# Nanobody variants against a YCII-related domain-containing protein

The target is a YCII-related domain-containing protein from Chryseolinea.

Target sequence: MDKKYFVMKLIPPRADFALTMSDAERNVMLQHIEYWKPSLENGKLLVYGPVLDPKGVWGLAIVCVESEDEARALMSKDPALTINTYEMYPMRASVKQ

Starting nanobody, numbered sequentially rather than by an antibody scheme: QVQLQESGGGLVQAGGSLRLSCAASGSTFNLFLMGWYRQAPGKQRELLASILLNGPTKYADSVKDRFTISRDNAKNTVYLQINSLKPEDTAVYYCNSQPWYSSDGERDYWGQGTQVTVSS

In silico complex, binder last:
């Protein structure tokens, strides 16, 4: 059974979001971090975190799941969507065993 | 867990300068967004400057032409250069860390503060 890989880009509402979050925005991002913890523990989320892009920090997640529908379900339930948007793309991956 | 220790405060005459340091120990991945705050007697704590892990900075308007934040990631240390000091800059200065991830649920880590006193 081949696993499928998807890259997810979490796009902040503005380029300087990480420097300038309000308390309400920071609370959403804390919920976002908590949301992904079970998927990190069960292996569906391979890596996630802020990308230190000099044009503005944005979020990366790479998931290994059984279908695109599963990937979209994980993405769509993320509390970060109340203030951020996602792009998601299928990808091929070489991963360490 | 992150521990933050400020140093470099003291008594200085108006017009003088100080360099504050914030040394971090513990889990260094928690050093994503670092900041300097101050609190004068009877006032609310105010953000002065912040710096992201990769270098971008933000300053409060009240200090942006006199204060400079920097960080040395190899030493896990954040600095605040405070120039052209005025008596109204007298306060306790605090270092803050806002982690990307915290296993213990902590939102912020704070140092104990360092006193800056500016005499006229």
């Amino acid at each position: 059974m081949d696993k499928k890989y998807f890259v997810m880009k979490l796009i902040p509402p503005r380029a300087d979001f990480a420097l300038t979050m309000s308390d309400a925005e920071r609370n959403v991002m804390l919920q976002h971090i908590e949301y992904w913890k079970p998927s990190l523990e069960n292996g569906k989320l391979l890596v996630y975190g802020p990308v230190l892009d000099p044009k503005g920090v944005w979020g990366l997640a790479i998931v290994c799941v059984e279908s695109e529908d599963e990937a979209r379900a994980l993405m769509s339930k993320d509390p970060a969507l109340t203030i951020n948007t996602y792009e998601m793309y299928p990808m091929r991956a070489s991963v360490k065993q | 867990q992150v521990q933050l220790q400020e140093s470099g405060g003291g008594l200085v005459q108006a017009g003088g300068s100080l360099r504050l340091s914030c040394a971090a120990s513990g889990s260094t991945f928690n050093l994503f967004l670092m900041g300097w705050y101050r609190q004068a007697p009877g006032k609310q704590r105010e953000l002065l400057a912040s710096i992201l892990l990769n270098g971008p900075t933000k300053y409060a308007d009240s200090v942006k032409d006199r204060f400079t934040i920097s960080r040395d990631n190899a030493k896990n240390t954040v600095y605040l250069q405070i120039n052209s000091l005025k008596p109204e800059d007298t306060a306790v200065y605090y270092c803050n860390s806002q982690p990307w991830y915290s296993s213990d649920g902590e939102r912020d880590y704070w140092g104990q503060g360092t006193q800056v006193t500016v005499s006229s």

All structures and effects are computed by comparing predicted interfaces, and none is measured.

## Leu52Ile + Thr57Tyr + Arg107Tyr

Leu52Ile + Thr57Tyr + Arg107Tyr is predicted to be severely damaging relative to the starting design. The binder shifts, and its Ile52 keeps target Leu19 but loses Ala18, perhaps because isoleucine branches closer to the backbone. In CDR3, Tyr107 meets target Glu34 in place of the arginine's partners Arg26, Asn27 and Leu30. Binder position 57 stays peripheral.

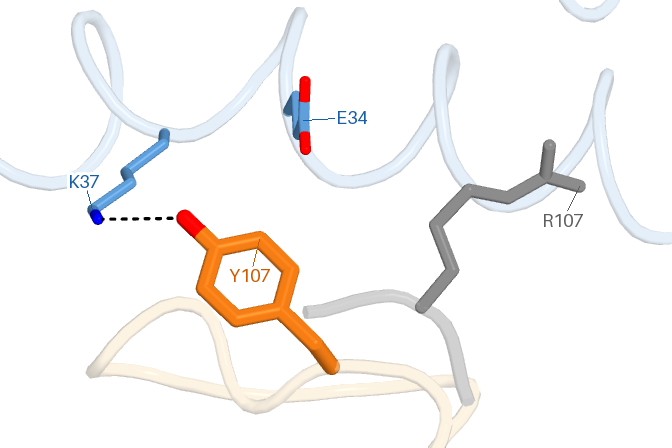
Arg107Tyr near target Glu34 and Lys37 (blue), with the old side chain gray, the new one orange and the old binder laid onto the new pose. Each close-up shows one of several predicted models, with close polar atoms joined by dashes; the text goes by what most predictions agree on, which may be fewer bonds.

## Pro56Val + Tyr101His

Pro56Val + Tyr101His is predicted to be damaging. Val56 in CDR2 makes fuller contact with target Leu19, but His101 gives up the tyrosine's contact with target Lys37 and only grazes Ile33 and Tyr48. The smaller ring may be less able to cover the lysine's hydrocarbon stem.

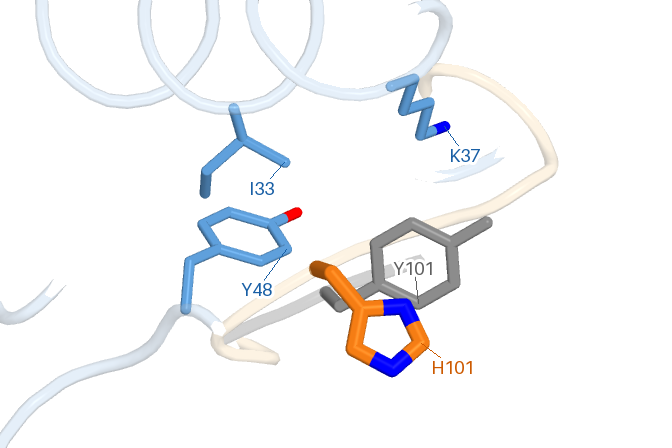
Tyr101His with target Ile33, Lys37 and Tyr48.

## Asn54Asp + Pro56Thr

The CDR2 pair Asn54Asp + Pro56Thr is predicted to be highly damaging. In the running best, Asn54 hydrogen-bonds to the backbone of target Leu52. Aspartate lacks the amide donor, and replacing proline may loosen the loop, but the variant cannot be placed reliably enough to check either idea.

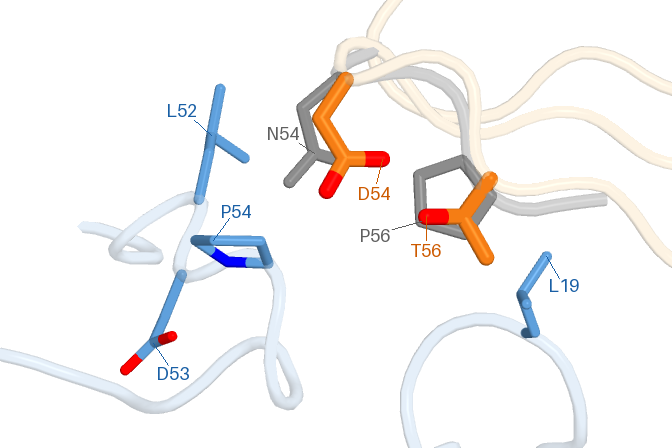
Asn54Asp + Pro56Thr laid onto the earlier pose, beside target Leu19, Leu52, Asp53 and Pro54.

## Ser50Thr + Lys58Gln + Tyr101Phe

Together, Ser50Thr + Lys58Gln + Tyr101Phe are predicted to be strongly damaging. Both CDR2 positions keep their relation to target Leu19. Lacking a hydroxyl, Phe101 leaves target Lys37 for His32, Ile33, Tyr48, Gly49 and Pro50. The wider contact may come at its neighbours' expense: binder Trp100 loses target Gly49, and binder Ser102 and Arg107 lose their backbone hydrogen bonds.

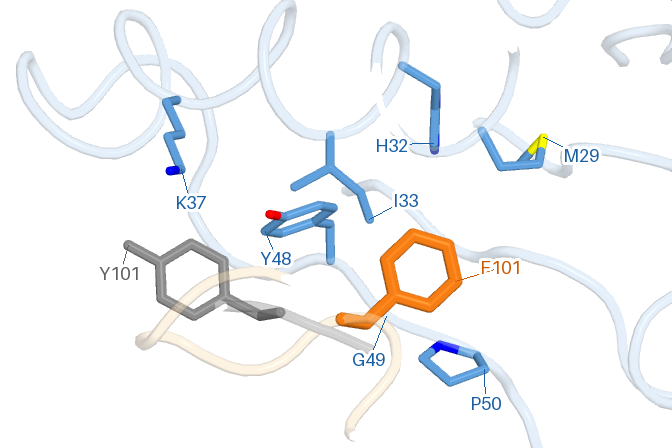
Tyr101Phe among target His32, Ile33, Lys37, Tyr48, Gly49 and Pro50.

## Glu106Gln + Arg107Tyr

Glu106Gln + Arg107Tyr is predicted to be advantageous and becomes the running best. Tyr107 keeps the backbone hydrogen bond to target Arg26, lies against Leu30 and Ile33, and trades a hydrogen bond with Asn27 for one with Glu34. A ring with a polar tip plausibly suits this partly hydrophobic, partly acidic helix.

Binder Trp100 also gains target Tyr48. Gln106 has no stable contact, though its share is not isolated. The earlier setback with Tyr107 probably involved the accompanying changes.

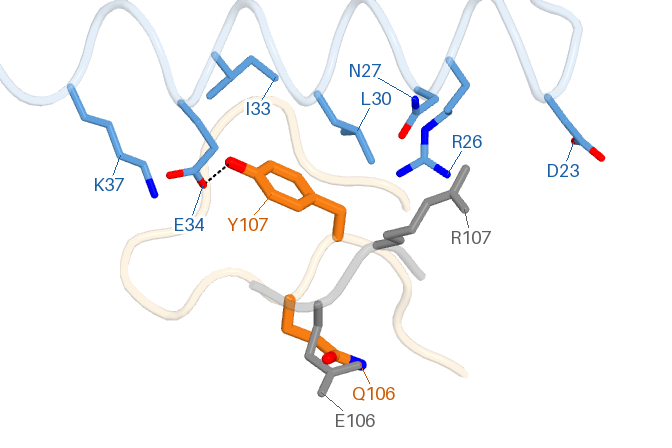
Glu106Gln + Arg107Tyr with target Arg26, Asn27, Leu30, Ile33 and Glu34.

## Pro56Ile + Trp100Met

Against the new running best, Pro56Ile + Trp100Met is predicted to be severely damaging. Trp100 covers target Tyr48, Gly49 and Pro50, a strand where glycine likely leaves room for a broad ring. Met100 reaches only target Ala18 and Pro50, the binder shifts, and its Asn54 loses the hydrogen bond. Ile56 remains marginal to target Leu19.

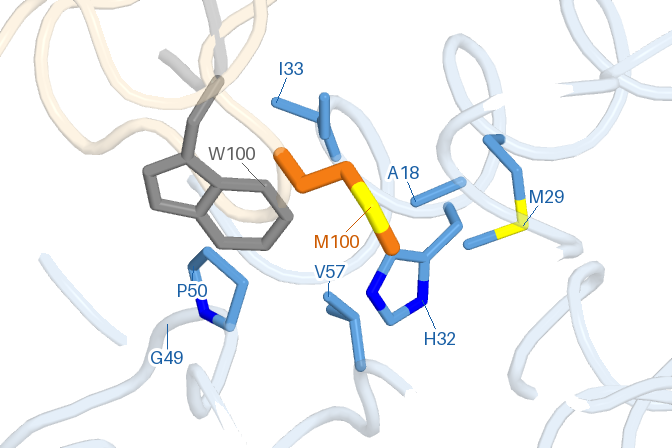
Trp100Met with target Ala18, Ile33, Gly49 and Pro50.

## Leu52Met + Trp100Tyr + Asp108Trp

The design carrying Leu52Met + Trp100Tyr + Asp108Trp is predicted to be highly damaging. It alters the binder's hydrophobic contacts at 52 and 100 and removes the Asp108 salt bridge to target Arg26. No dependable arrangement emerges, so the loss cannot be assigned to one change.

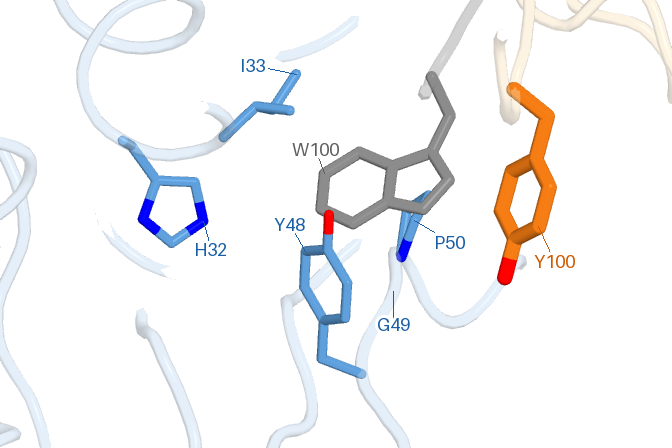
Trp100Tyr with target His32, Ile33, Tyr48, Gly49 and Pro50.

## Phe32Met + Trp100Phe

Phe32Met + Trp100Phe is predicted to be damaging. In CDR1, Met32 retains target Pro50 and Leu52 but loses Ala18. Phe100 keeps only Pro50 of the target strand, suggesting that a single ring is too small to replace the indole.

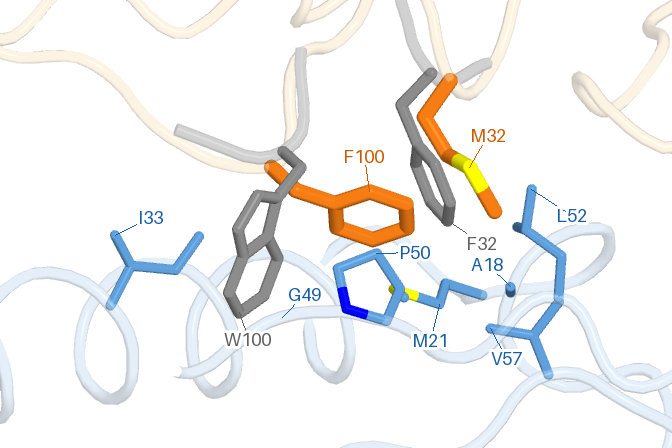
Phe32Met + Trp100Phe around target Ala18, Gly49, Pro50 and Leu52.

## Leu52Tyr + Asn54Ser + Gln98Leu

A strongly damaging effect is predicted for Leu52Tyr + Asn54Ser + Gln98Leu. The binder docks differently, with Tyr52 against the target's Leu52–Pro54 loop instead of Ala18 and Leu19, possibly because the ring outgrows the original site. Binder Ser54 makes no lasting contact, and Leu98 leaves target Arg26 for Pro50 and Leu52.

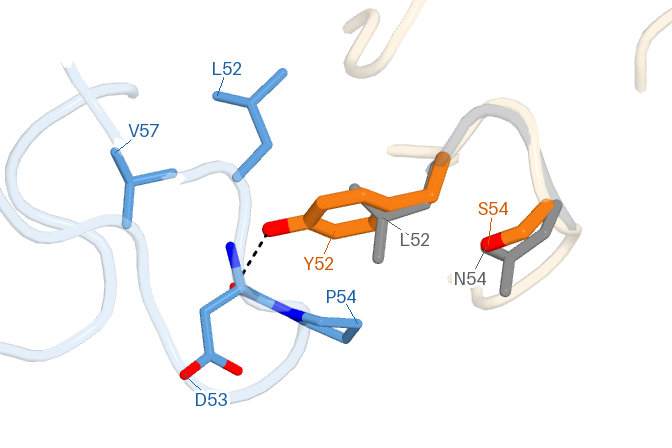
Leu52Tyr + Asn54Ser near target Leu52, Asp53, Pro54 and Val57, with the old binder laid onto the new pose.

## Ser50Tyr + Tyr101Leu

Ser50Tyr + Tyr101Leu is predicted to be severely damaging. Despite its bulk, binder Tyr50 only brushes target Leu19. Leu101 touches target Ile33 and Tyr48 but, like histidine and phenylalanine, misses Lys37. Target Arg26 also loses its contact with binder Gln98 and its backbone hydrogen bond with Tyr107, suggesting a wider disturbance of CDR3.

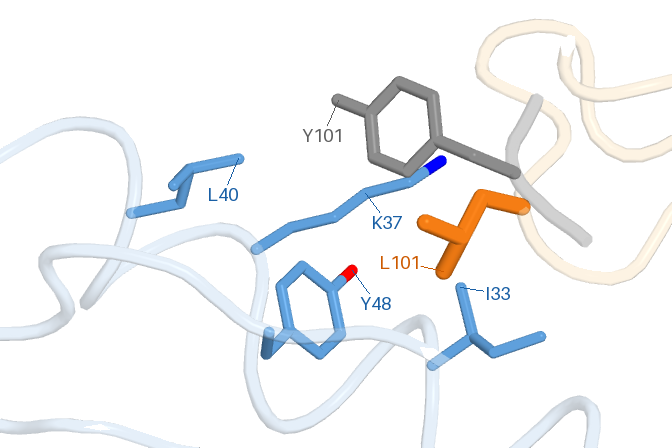
Tyr101Leu with target Ile33, Lys37, Leu40 and Tyr48.

## Asn30Ser + Leu53Ile + Ser103Arg

Asn30Ser + Leu53Ile + Ser103Arg is predicted to be advantageous, and all three changes are carried forward. Binder Ile53 rests against target Leu52 as leucine did, position 30 still has no steady partner, and position 103 still skims target Lys37. Binder Phe32 loses target Leu52. These contacts do not explain the gain.

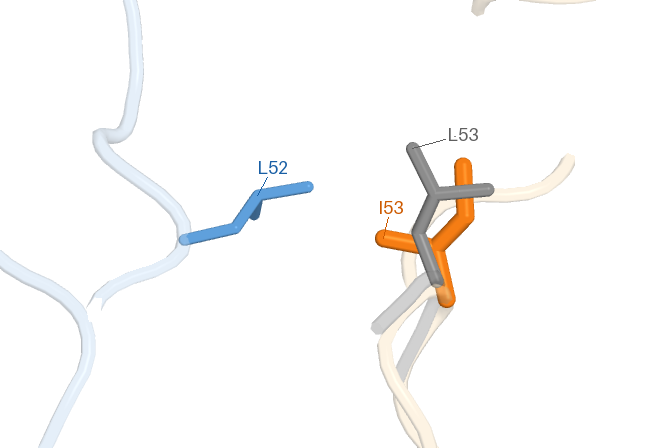
Leu53Ile beside target Leu52.

## Phe32Tyr + Ile51Phe + Tyr107Phe

The combination Phe32Tyr + Ile51Phe + Tyr107Phe is predicted to be highly damaging. Phe107 keeps target Leu30 and Ile33 but loses the hydrogen bonds to Glu34 and Arg26, consistent with a role for the tyrosine hydroxyl. Tyr32 exchanges target Ala18 for Leu52, which binder Ile53 and Asn54 no longer lie against. Binder Phe51 stays at the fringe.

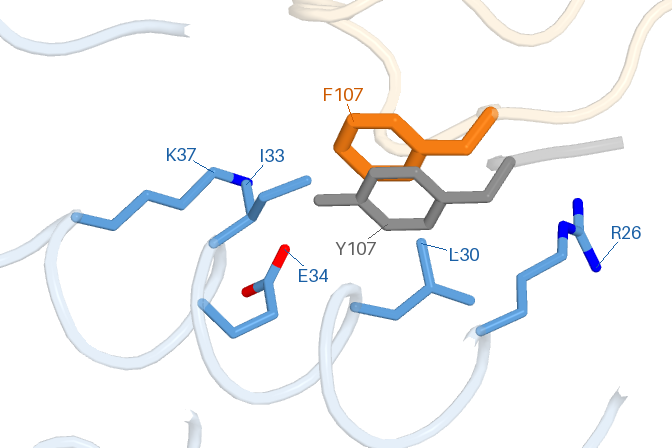
Tyr107Phe with target Arg26, Leu30, Ile33, Glu34 and Lys37.

## Phe32Trp + Pro56Ala

Phe32Trp + Pro56Ala is predicted to be damaging. The larger ring keeps target Pro50 and reaches Leu52 and Val57 but leaves Ala18, while Ala56 stays at the edge of target Leu19. Binder Leu52 also loses target Ala18, and Asn54 no longer rests against target Leu52. These losses may outweigh the added coverage.

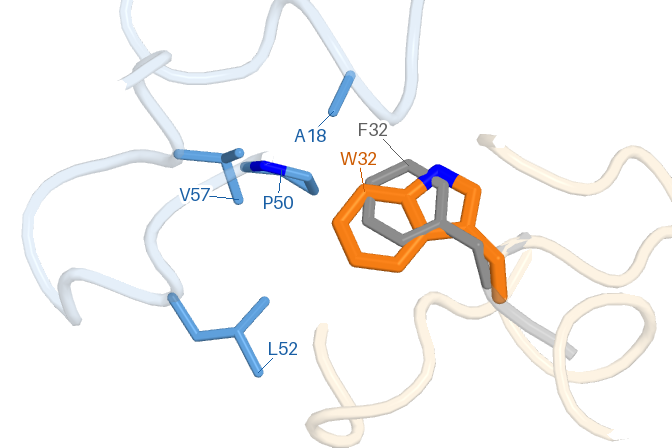
Phe32Trp with target Ala18, Pro50, Leu52 and Val57.

## Leu52Met + Lys58Met + Tyr101Trp

For Leu52Met + Lys58Met + Tyr101Trp, the predicted effect is severely damaging. Trp101 abandons target Lys37 and Tyr48 for Pro50 as the binder shifts, so it may fit the tyrosine's site poorly. Met52 trades target Ala18 for Val57, whereas Met58 preserves the lysine's contacts with target Leu19 and Thr20.

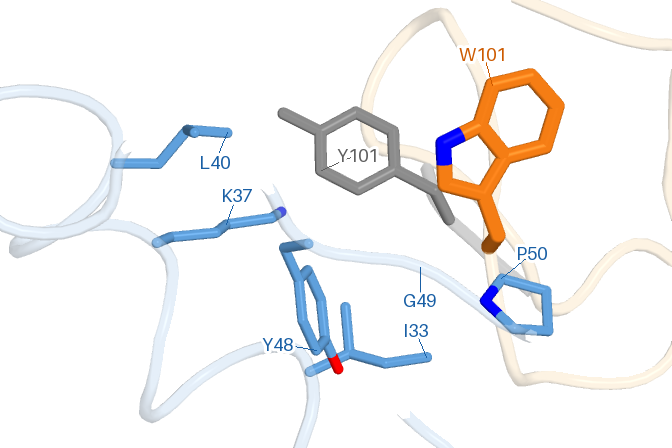
Tyr101Trp with target Ile33, Lys37, Tyr48 and Pro50.

## Leu31Phe + Pro56Ala

Leu31Phe + Pro56Ala is predicted to be strongly damaging. Neither position engages the target much, before or after. Yet binder Phe32 and Leu52 lose target Ala18, and Tyr101 loses target Lys37, so the effect is probably indirect, perhaps through loop shape.

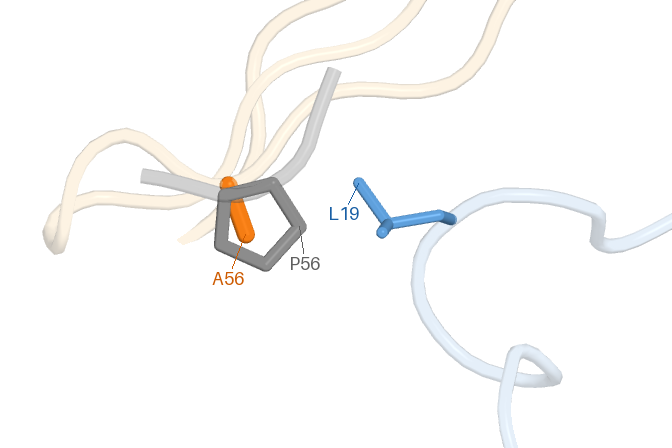
Pro56Ala beside target Leu19.

## Phe32Leu + Ser50Ala + Leu52Asn

Introducing Phe32Leu + Ser50Ala + Leu52Asn is predicted to be highly damaging. The binder loses an aromatic ring beside target Pro50 and turns polar where it met target Ala18 and Leu19. Poorer hydrophobic complementarity is plausible, but the modelled complex is too uncertain to show new contacts.

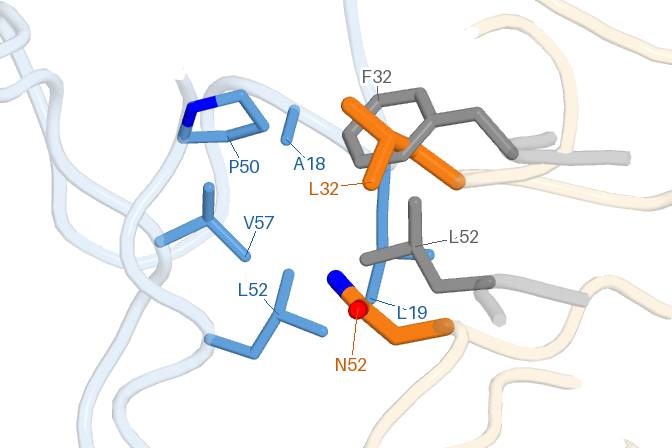
Phe32Leu + Leu52Asn with target Ala18, Leu19, Pro50, Leu52 and Val57.

## Thr57Arg + Ser102Ala

Thr57Arg + Ser102Ala is predicted to be severely damaging. Ala102 loses the serine's backbone hydrogen bond to target Lys37, the binder shifts, and its Phe32 and Leu52 leave target Ala18. Alanine has the same backbone groups, so an altered loop position is a likely reason. Arg57, like threonine, only grazes target Leu19.

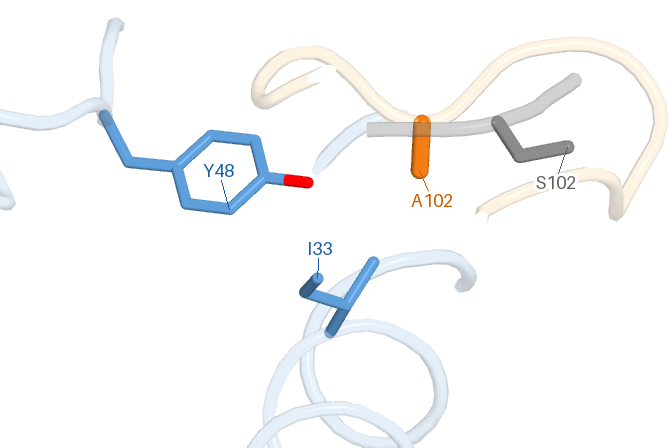
Ser102Ala near target Ile33 and Tyr48.

## Phe29Asp + Phe32Trp + Asp108Arg

Phe29Asp + Phe32Trp + Asp108Arg is predicted to be advantageous and becomes the running best. Arg108 replaces the salt bridge to target Arg26 with one to Asp23, although Arg26's like charge remains close. Trp32 again spans target Pro50, Leu52 and Val57, and binder position 29 still has no stable contact.

Binder Trp100 and Tyr101 gain target Ile33, while Trp100 loses target Tyr48 and binder Leu52 loses target Leu19. Since Trp32 also appears in a damaging design with Pro56Ala, it cannot be credited alone.

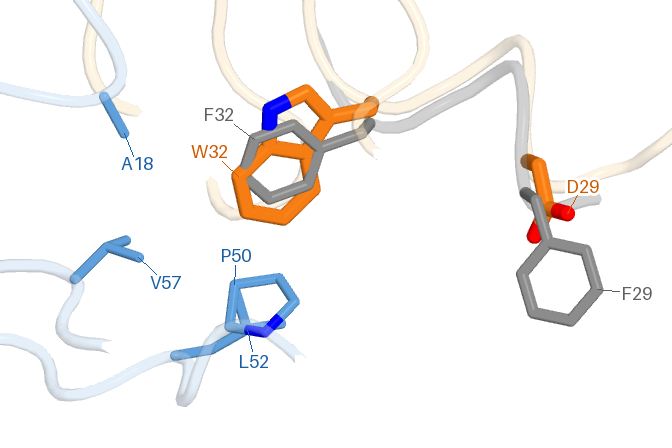
Phe29Asp + Phe32Trp with target Ala18, Pro50, Leu52 and Val57.

## The combined changes

The overall best design carries Phe29Asp + Asn30Ser + Phe32Trp + Leu53Ile + Ser103Arg + Glu106Gln + Arg107Tyr + Asp108Arg. This set is predicted to be strongly advantageous over the start, and its interface is modelled with confidence.

Final sequence: QVQLQESGGGLVQAGGSLRLSCAASGSTDSLWLMGWYRQAPGKQRELLASILINGPTKYADSVKDRFTISRDNAKNTVYLQINSLKPEDTAVYYCNSQPWYSRDGQYRYWGQGTQVTVSS

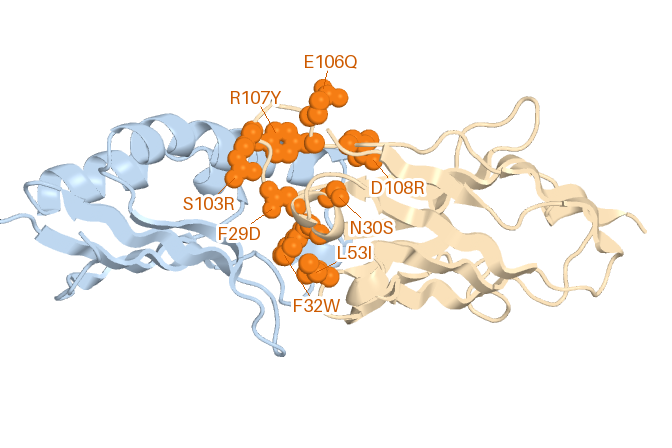
The final complex, with the target pale blue, the binder pale orange and side chains that differ from the start as orange spheres.

## What the predictions favor

In CDR3, the predictions favor a broad tryptophan at 100 over target Gly49 and Pro50, tyrosine at 101 beside target Lys37, and tyrosine at 107 to cover target Leu30 and Ile33 while hydrogen-bonding to Glu34. Polar links surround these rings: binder Gln98 and the backbones of Pro99 and Tyr107 engage target Arg26, the Ser102 backbone engages target Lys37, and Arg108 pairs with target Asp23.

In the other loops, they favor an aromatic residue at 32 against target Pro50, leucine at 52 against target Ala18, and Ile53 and Asn54 against target Leu52. The long side chain of binder Lys58 lies along target Leu19 and Thr20.

They disfavor replacing binder Leu52, Asn54, Pro56, Trp100 or Tyr101, although each was changed only alongside other residues. Every design that shifts the binder or leaves its placement uncertain also fares much worse, so added local contact appears to be a poor trade when it unsettles the rest of the interface.